# Side-chain replacements in a nanobody against a Streptomyces excisionase

The target is an excisionase from Streptomyces: MASTIAQPTLPKLDLVTYKEAKALFAETGHAVSESTMRRWMKEGGRVTVRMAGGVYVSFSDLLVAHGDWVAAAATIP

The starting nanobody, numbered sequentially rather than by an antibody scheme, is: QLQLVESGGGLVQAGGSMRLSCAASRNIINFPMGWHRQAPGKQRELVAKIIYDLTRYADSVKGRFTISRDNTKNTVYLQMNSLKVEDTAVYYCAATLLITKEEYWGQGTQVTVSS

This is the structural model for those sequences.
């Protein structure tokens, strides 16, 4: 059952939107698109959450995927 | 093992300001940090969170509250301005370790806003 707007659920501290994550990764020098991150979560079977403000995903999950992605790019001559 | 200790709560008149502090027992650079509050008879709610330099706020506190951190002091702050009676609650500091998603909570500090 959908809850009333007056009692929102408590979000986990590491939940971010893809837009937010994109901005954080760009500061690392390893920028990545929102579509690529969505593909990572879909392919990894990772849970996303719809809340006020859009779709949220665990930044911890994105960090793991991003690290693997960067490492894979570094091994290509 | 992260230990969190809140301080700075107390009694304040409506319209006033207060700063809460959350001292961590170790370096917090890899911890999303946040403040939650629980008013009597209500569910605990997220007030503000910070991940590196990303900050987010509950709609009810936007423009009035500011979360910040000082990694050299292992401390997170919540600056609360233009306080309202509705802000009366126990405020909890919380942290999540990014890699494991383990959650850590402080004991809470009471904030009471009188009219």

Every structure and binding outcome here comes from computation, not from experiment.

1. Mutant Y52D is predicted to fall far short of the current lead, which is the starting nanobody. Binder Tyr52, in CDR2, rests against target Phe59, and with aspartate there the model finds no reliable binding pose. A short, charged side chain probably covers that aromatic ring poorly, and nearby target Glu27 may repel it.

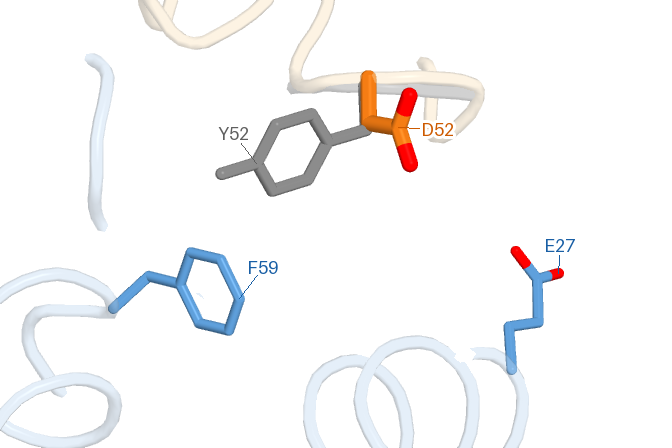
Y52D overlaid on the starting pose, with the old side chain in gray, the new one in orange, and target Glu27 and Phe59 in blue. The close-ups each come from a single predicted structure, whose polar contacts are dashed; a bond that most other predictions lack is treated as absent in the text.

2. If M33E and Y52F are introduced together, predicted binding weakens sharply. Binder Met33 only grazes target Leu13, while Tyr52 meets target Phe59, and the mutant cannot be placed with confidence. Phenylalanine keeps the aromatic ring, so the new charge at position 33 is the likelier culprit, though neither replacement is tested alone.

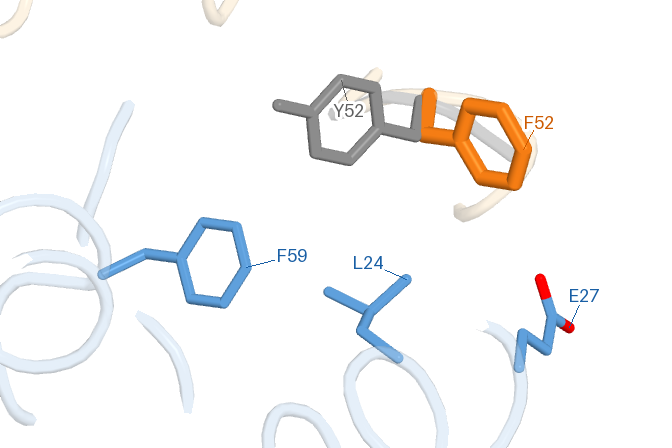
Y52F overlaid on the earlier pose, with target Leu24, Glu27 and Phe59.

3. Mutant D53S shows greatly enhanced binding in the model. Binder Asp53 holds a negative charge close to target Glu27, and serine turns that likely repulsion into a hydrogen bond. CDR3 also adjusts: Ile99 takes over from Leu98 in making a backbone hydrogen bond to target Ser60, and settles against target Leu63 and Val64. This mutant becomes the current lead.

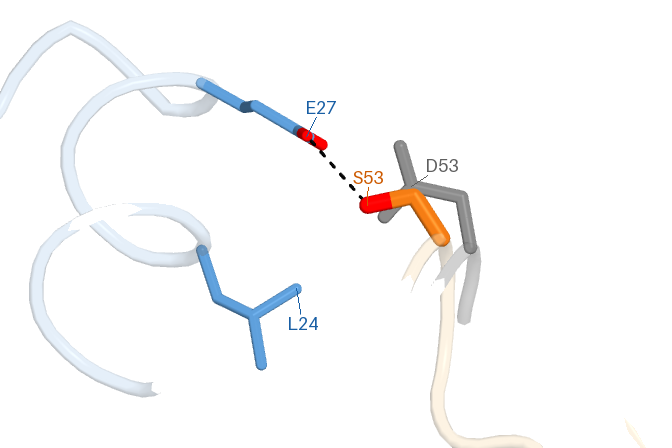
D53S beside target Leu24 and Glu27.

4. Per the model, I51Q with R56I probably lowers affinity a great deal. In the current lead, binder Ile51 touches target Phe59, while binder Arg56 forms a salt bridge with target Glu20 and both touches and hydrogen-bonds to target Tyr56. No dependable pose emerges for the mutant. Making a hydrophobic contact polar could be responsible, as could removing the polar partner of Glu20.

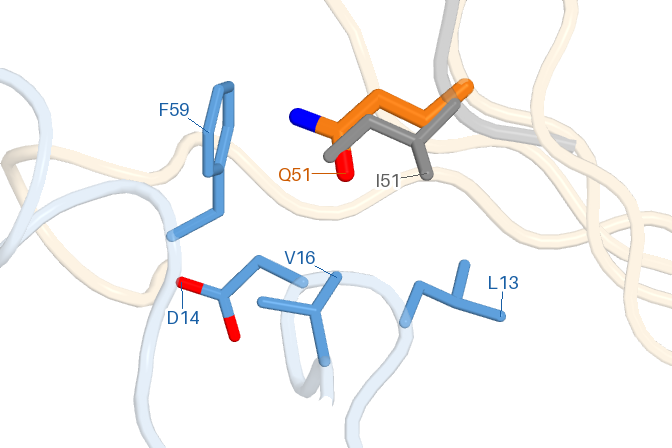
I51Q overlaid on the earlier pose, with target Leu13, Asp14, Val16 and Phe59.

5. Carrying K49L and R56W, the binder is severely impaired in predicted binding. Its Lys49 lies against target Leu13 and hydrogen-bonds to the backbone of target Leu15. A leucine side chain cannot make that bond, and tryptophan cannot keep the salt bridge to target Glu20. Either loss may explain why the mutant has no convincing pose.

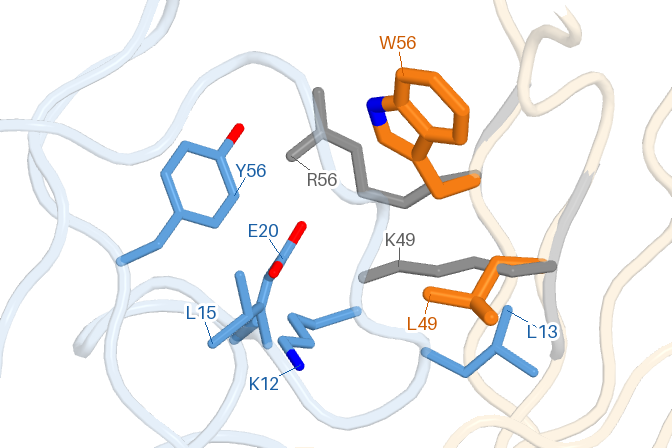
K49L and R56W overlaid on the earlier pose, with target Leu13, Leu15, Glu20 and Tyr56.

6. Following P32A and R56N, computed affinity increases. Binder Ala32 keeps proline's contact with target Leu13 but not with Asp14. Binder Asn56 trades the salt bridge and the contacts with target Tyr56 for a hydrogen bond to target Glu20, and binder Lys49 gains one to the Leu13 backbone. A neutral polar partner therefore seems sufficient for Glu20, although the credit cannot be divided. Both replacements join the current lead.

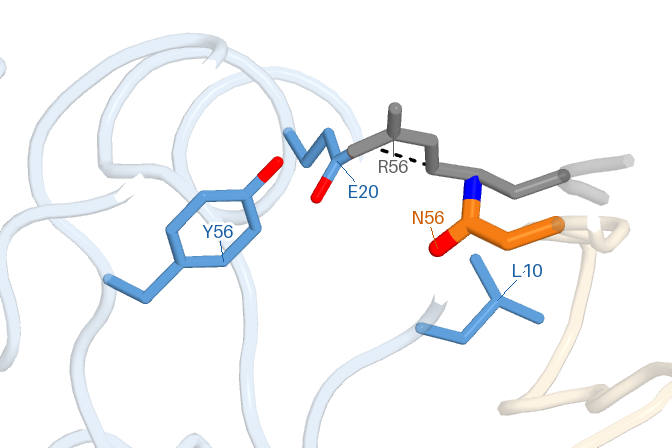
R56N with target Leu10, Glu20 and Tyr56.

7. The pair A32L and I99S is predicted to underperform the current lead by a wide margin. Binder Ala32 sits on target Leu13, and binder Ile99 covers target Leu63 and Val64. Leucine may crowd the first site, and serine would offer little hydrophobic surface at the second, but the mutant's pose is too uncertain to tell.

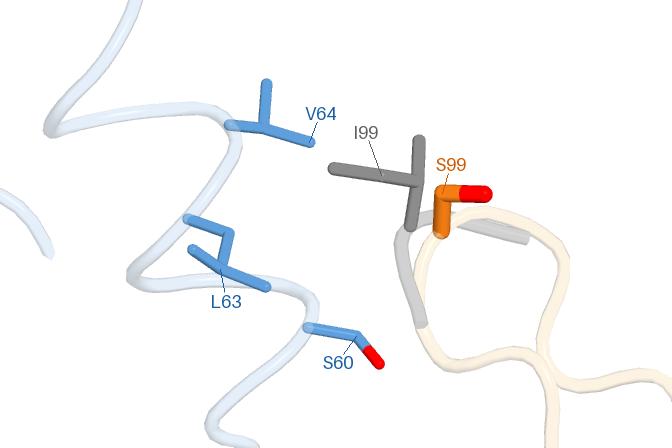
I99S overlaid on the earlier pose, with target Ser60, Leu63 and Val64.

8. If L98P is introduced, binding is expected to become much weaker. Binder Leu98 nestles against target Phe59 and Leu63, and the proline mutant has no trustworthy pose. Proline likely gives up much of that hydrophobic contact, and its rigid ring may also distort CDR3 beside the backbone hydrogen bond to target Ser60.

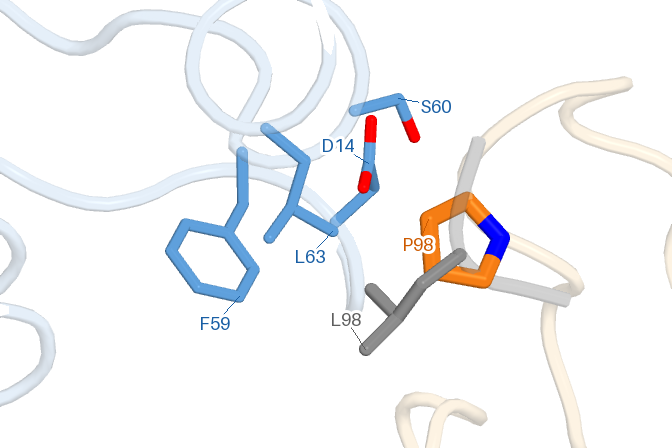
L98P with target Asp14, Phe59, Ser60 and Leu63.

9. In mutant T96F, predicted binding is preserved. Binder Thr96 touches target Leu13, and phenylalanine reaches Asp14 as well, but binder Ile51 loses its own contact with Asp14. The larger ring appears to redistribute contact with little net benefit, so the current lead keeps threonine.

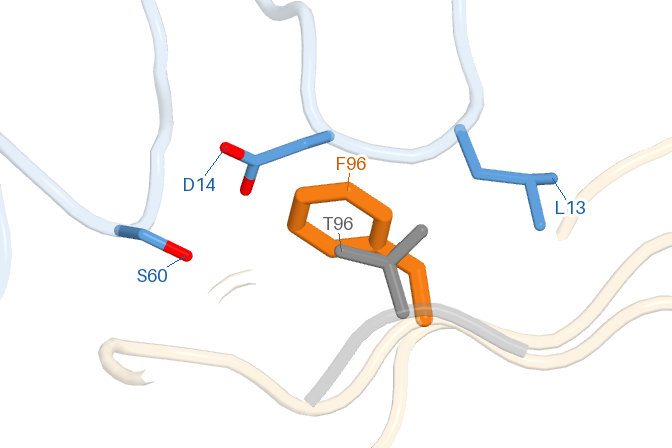
T96F with target Leu13, Asp14 and Ser60.

10. According to the model, A94R with L98D probably cuts affinity steeply. Binder Ala94 only brushes target Leu13, whereas binder Leu98 lies on target Phe59 and Leu63. The mutant settles into no clear pose. Arginine may be too bulky for its site, and aspartate is a poor chemical match for a hydrophobic patch.

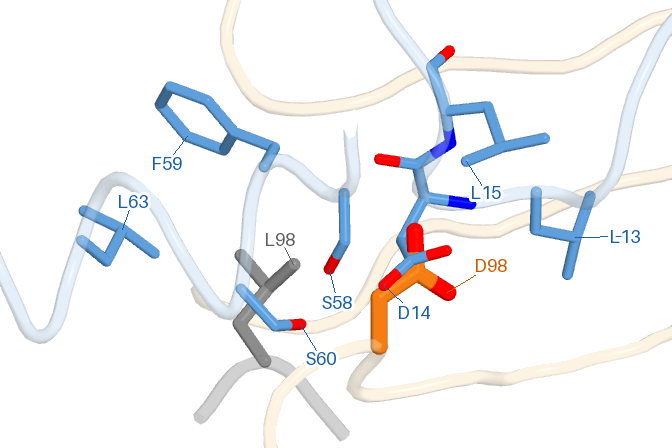
L98D overlaid on the earlier pose, with target residues including Leu13, Phe59 and Leu63.

11. With G34Y and Y57F, the nanobody is modelled as binding far less well than the current lead. Binder Gly34 and Tyr57 make only glancing contact with target Leu13 and Leu10, respectively, so lost contacts do not explain the lack of a reliable pose. Perhaps a tyrosine ring cannot fit where glycine sits.

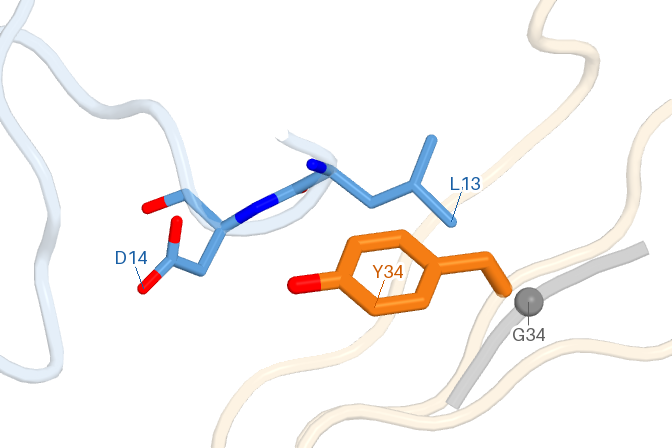
G34Y beside target Leu13 and Asp14.

12. After G34L and L98D, predicted affinity decreases greatly, and the pose is again unresolved. Leucine adds bulk near target Leu13, while aspartate removes the hydrophobic side chain facing target Phe59 and Leu63. This fits a preference for a small residue at binder position 34 and leucine at 98, without separating the two effects.

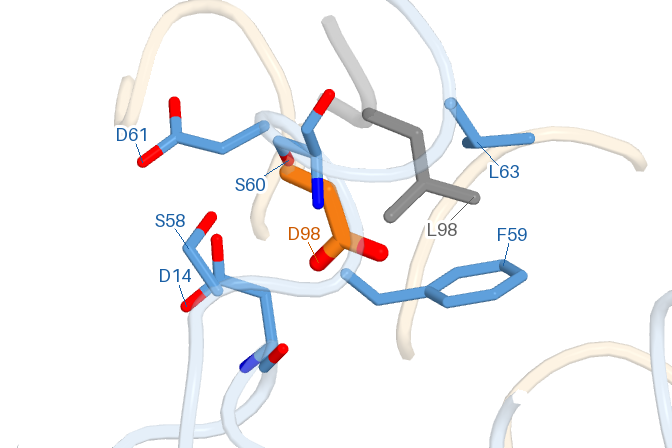
L98D overlaid on the earlier pose, with target residues including Phe59, Ser60, Asp61 and Leu63.

13. Mutant Y52R roughly matches the current lead in predicted binding. Arginine keeps tyrosine's contact with target Phe59 and adds target Leu24. Elsewhere, binder Glu103 gains a salt bridge to target Lys12, and binder Ile99 loses its backbone bond to target Ser60. Unlike aspartate, arginine has a long hydrocarbon stem that can plausibly stand in for the ring. The replacement is not carried forward.

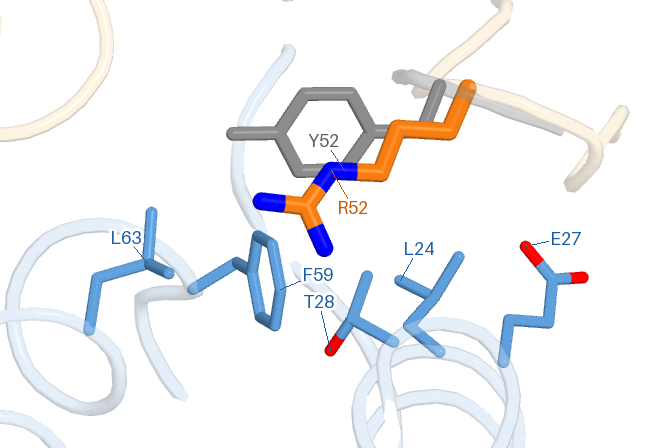
Y52R with target Leu24, Glu27, Thr28, Phe59 and Leu63.

14. If T55I and L97D are introduced, predicted binding improves. Before and after, binder position 55 has no persistent target contact and position 97 only skims target Ser60, so the effect is presumably indirect. Framework residues His36 and Arg44 now reach target Leu10, and the backbone bond to Ser60 returns from binder Ile99 to Leu98. Ile99 also leaves target Leu63, and binder Lys49 loses a hydrogen bond to the backbone of target Lys12. Both replacements enter the current lead.

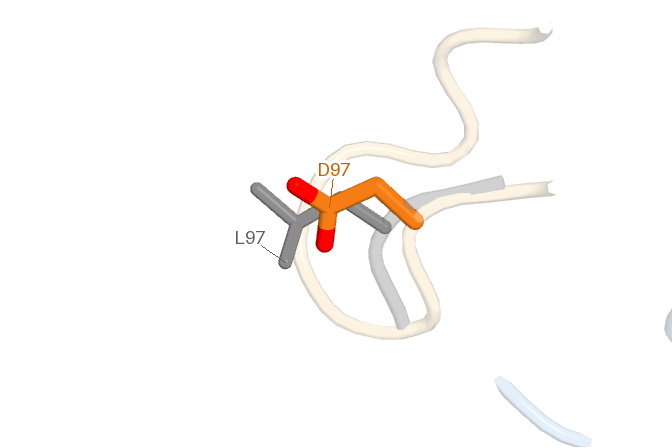
L97D, with no target residue close enough to be drawn.

15. The model suggests that I51F with S53F lowers affinity substantially. Binder Phe51 adds target Val16 to the existing contacts with Asp14 and Phe59. Binder Phe53 spreads over target Ala23, Leu24 and Glu27, but loses serine's hydrogen bond to Glu27. More contact does not help here, possibly because a ring covers that carboxylate without offering it a polar partner.

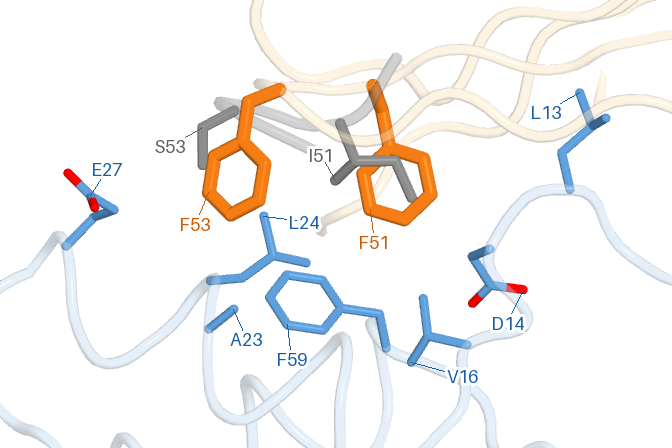
I51F and S53F with target residues including Asp14, Val16, Ala23, Leu24, Glu27 and Phe59.

16. Carrying A32H, the binder is heavily impaired in computed binding. Histidine keeps alanine's contact with target Leu13, reaches target Asp14 and Phe59, and hydrogen-bonds to Asp14. However, binder His36 and Arg44 lose target Leu10, and binder Lys49 loses its bond to the Leu13 backbone. The larger side chain seems to push this target loop out of place.

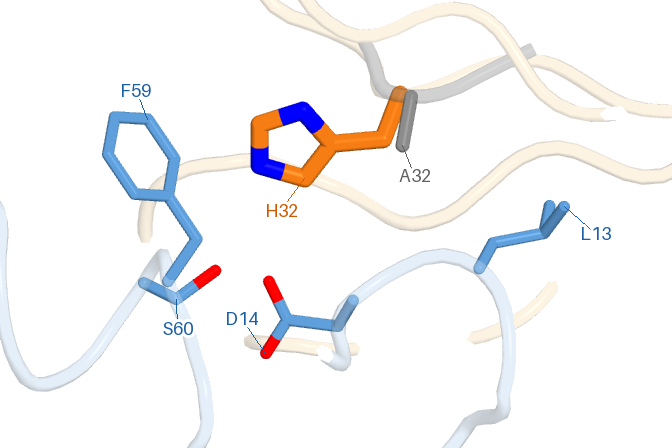
A32H with target Leu13, Asp14, Phe59 and Ser60.

The best design overall is mutant 14, which carries P32A, D53S, T55I, R56N and L97D. Its interface is modelled with confidence, and it is predicted to bind far better than the starting nanobody.

Its sequence is: QLQLVESGGGLVQAGGSMRLSCAASRNIINFAMGWHRQAPGKQRELVAKIIYSLINYADSVKGRFTISRDNTKNTVYLQMNSLKVEDTAVYYCAATDLITKEEYWGQGTQVTVSS

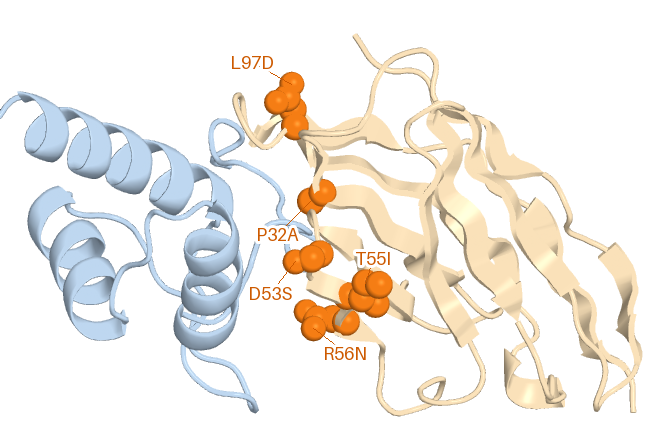
The final complex, with the target in pale blue, the binder in pale orange, and side chains that differ from the start as orange spheres.

The predictions favor a binder that fits closely around the target loop from Leu10 to Leu15. Binder Ala32, His36 and Lys49 surround Leu13, with Lys49 also bonding to the loop's backbone. Binder His36, Arg44 and Trp105 meet Leu10, and Glu103 pairs with target Lys12. Position 32 is best kept small, and probably position 34 too.

Along the target helices, the predictions favor hydrophobic surface from binder Ile51 and Tyr52 on Phe59, Leu54 on Leu24, and Leu98 on Leu63, with arginine also tolerated at position 52. Polar contacts complete the fit: binder Ser53 and Asn56 hydrogen-bond to target Glu27 and Glu20, the Leu98 backbone bonds to target Ser60, and binder Lys101 forms a salt bridge with target Asp61. The model disfavors aspartate at binder positions 52 and 53, proline and probably aspartate at 98, and bulky replacements that gain contact at the expense of existing hydrogen bonds.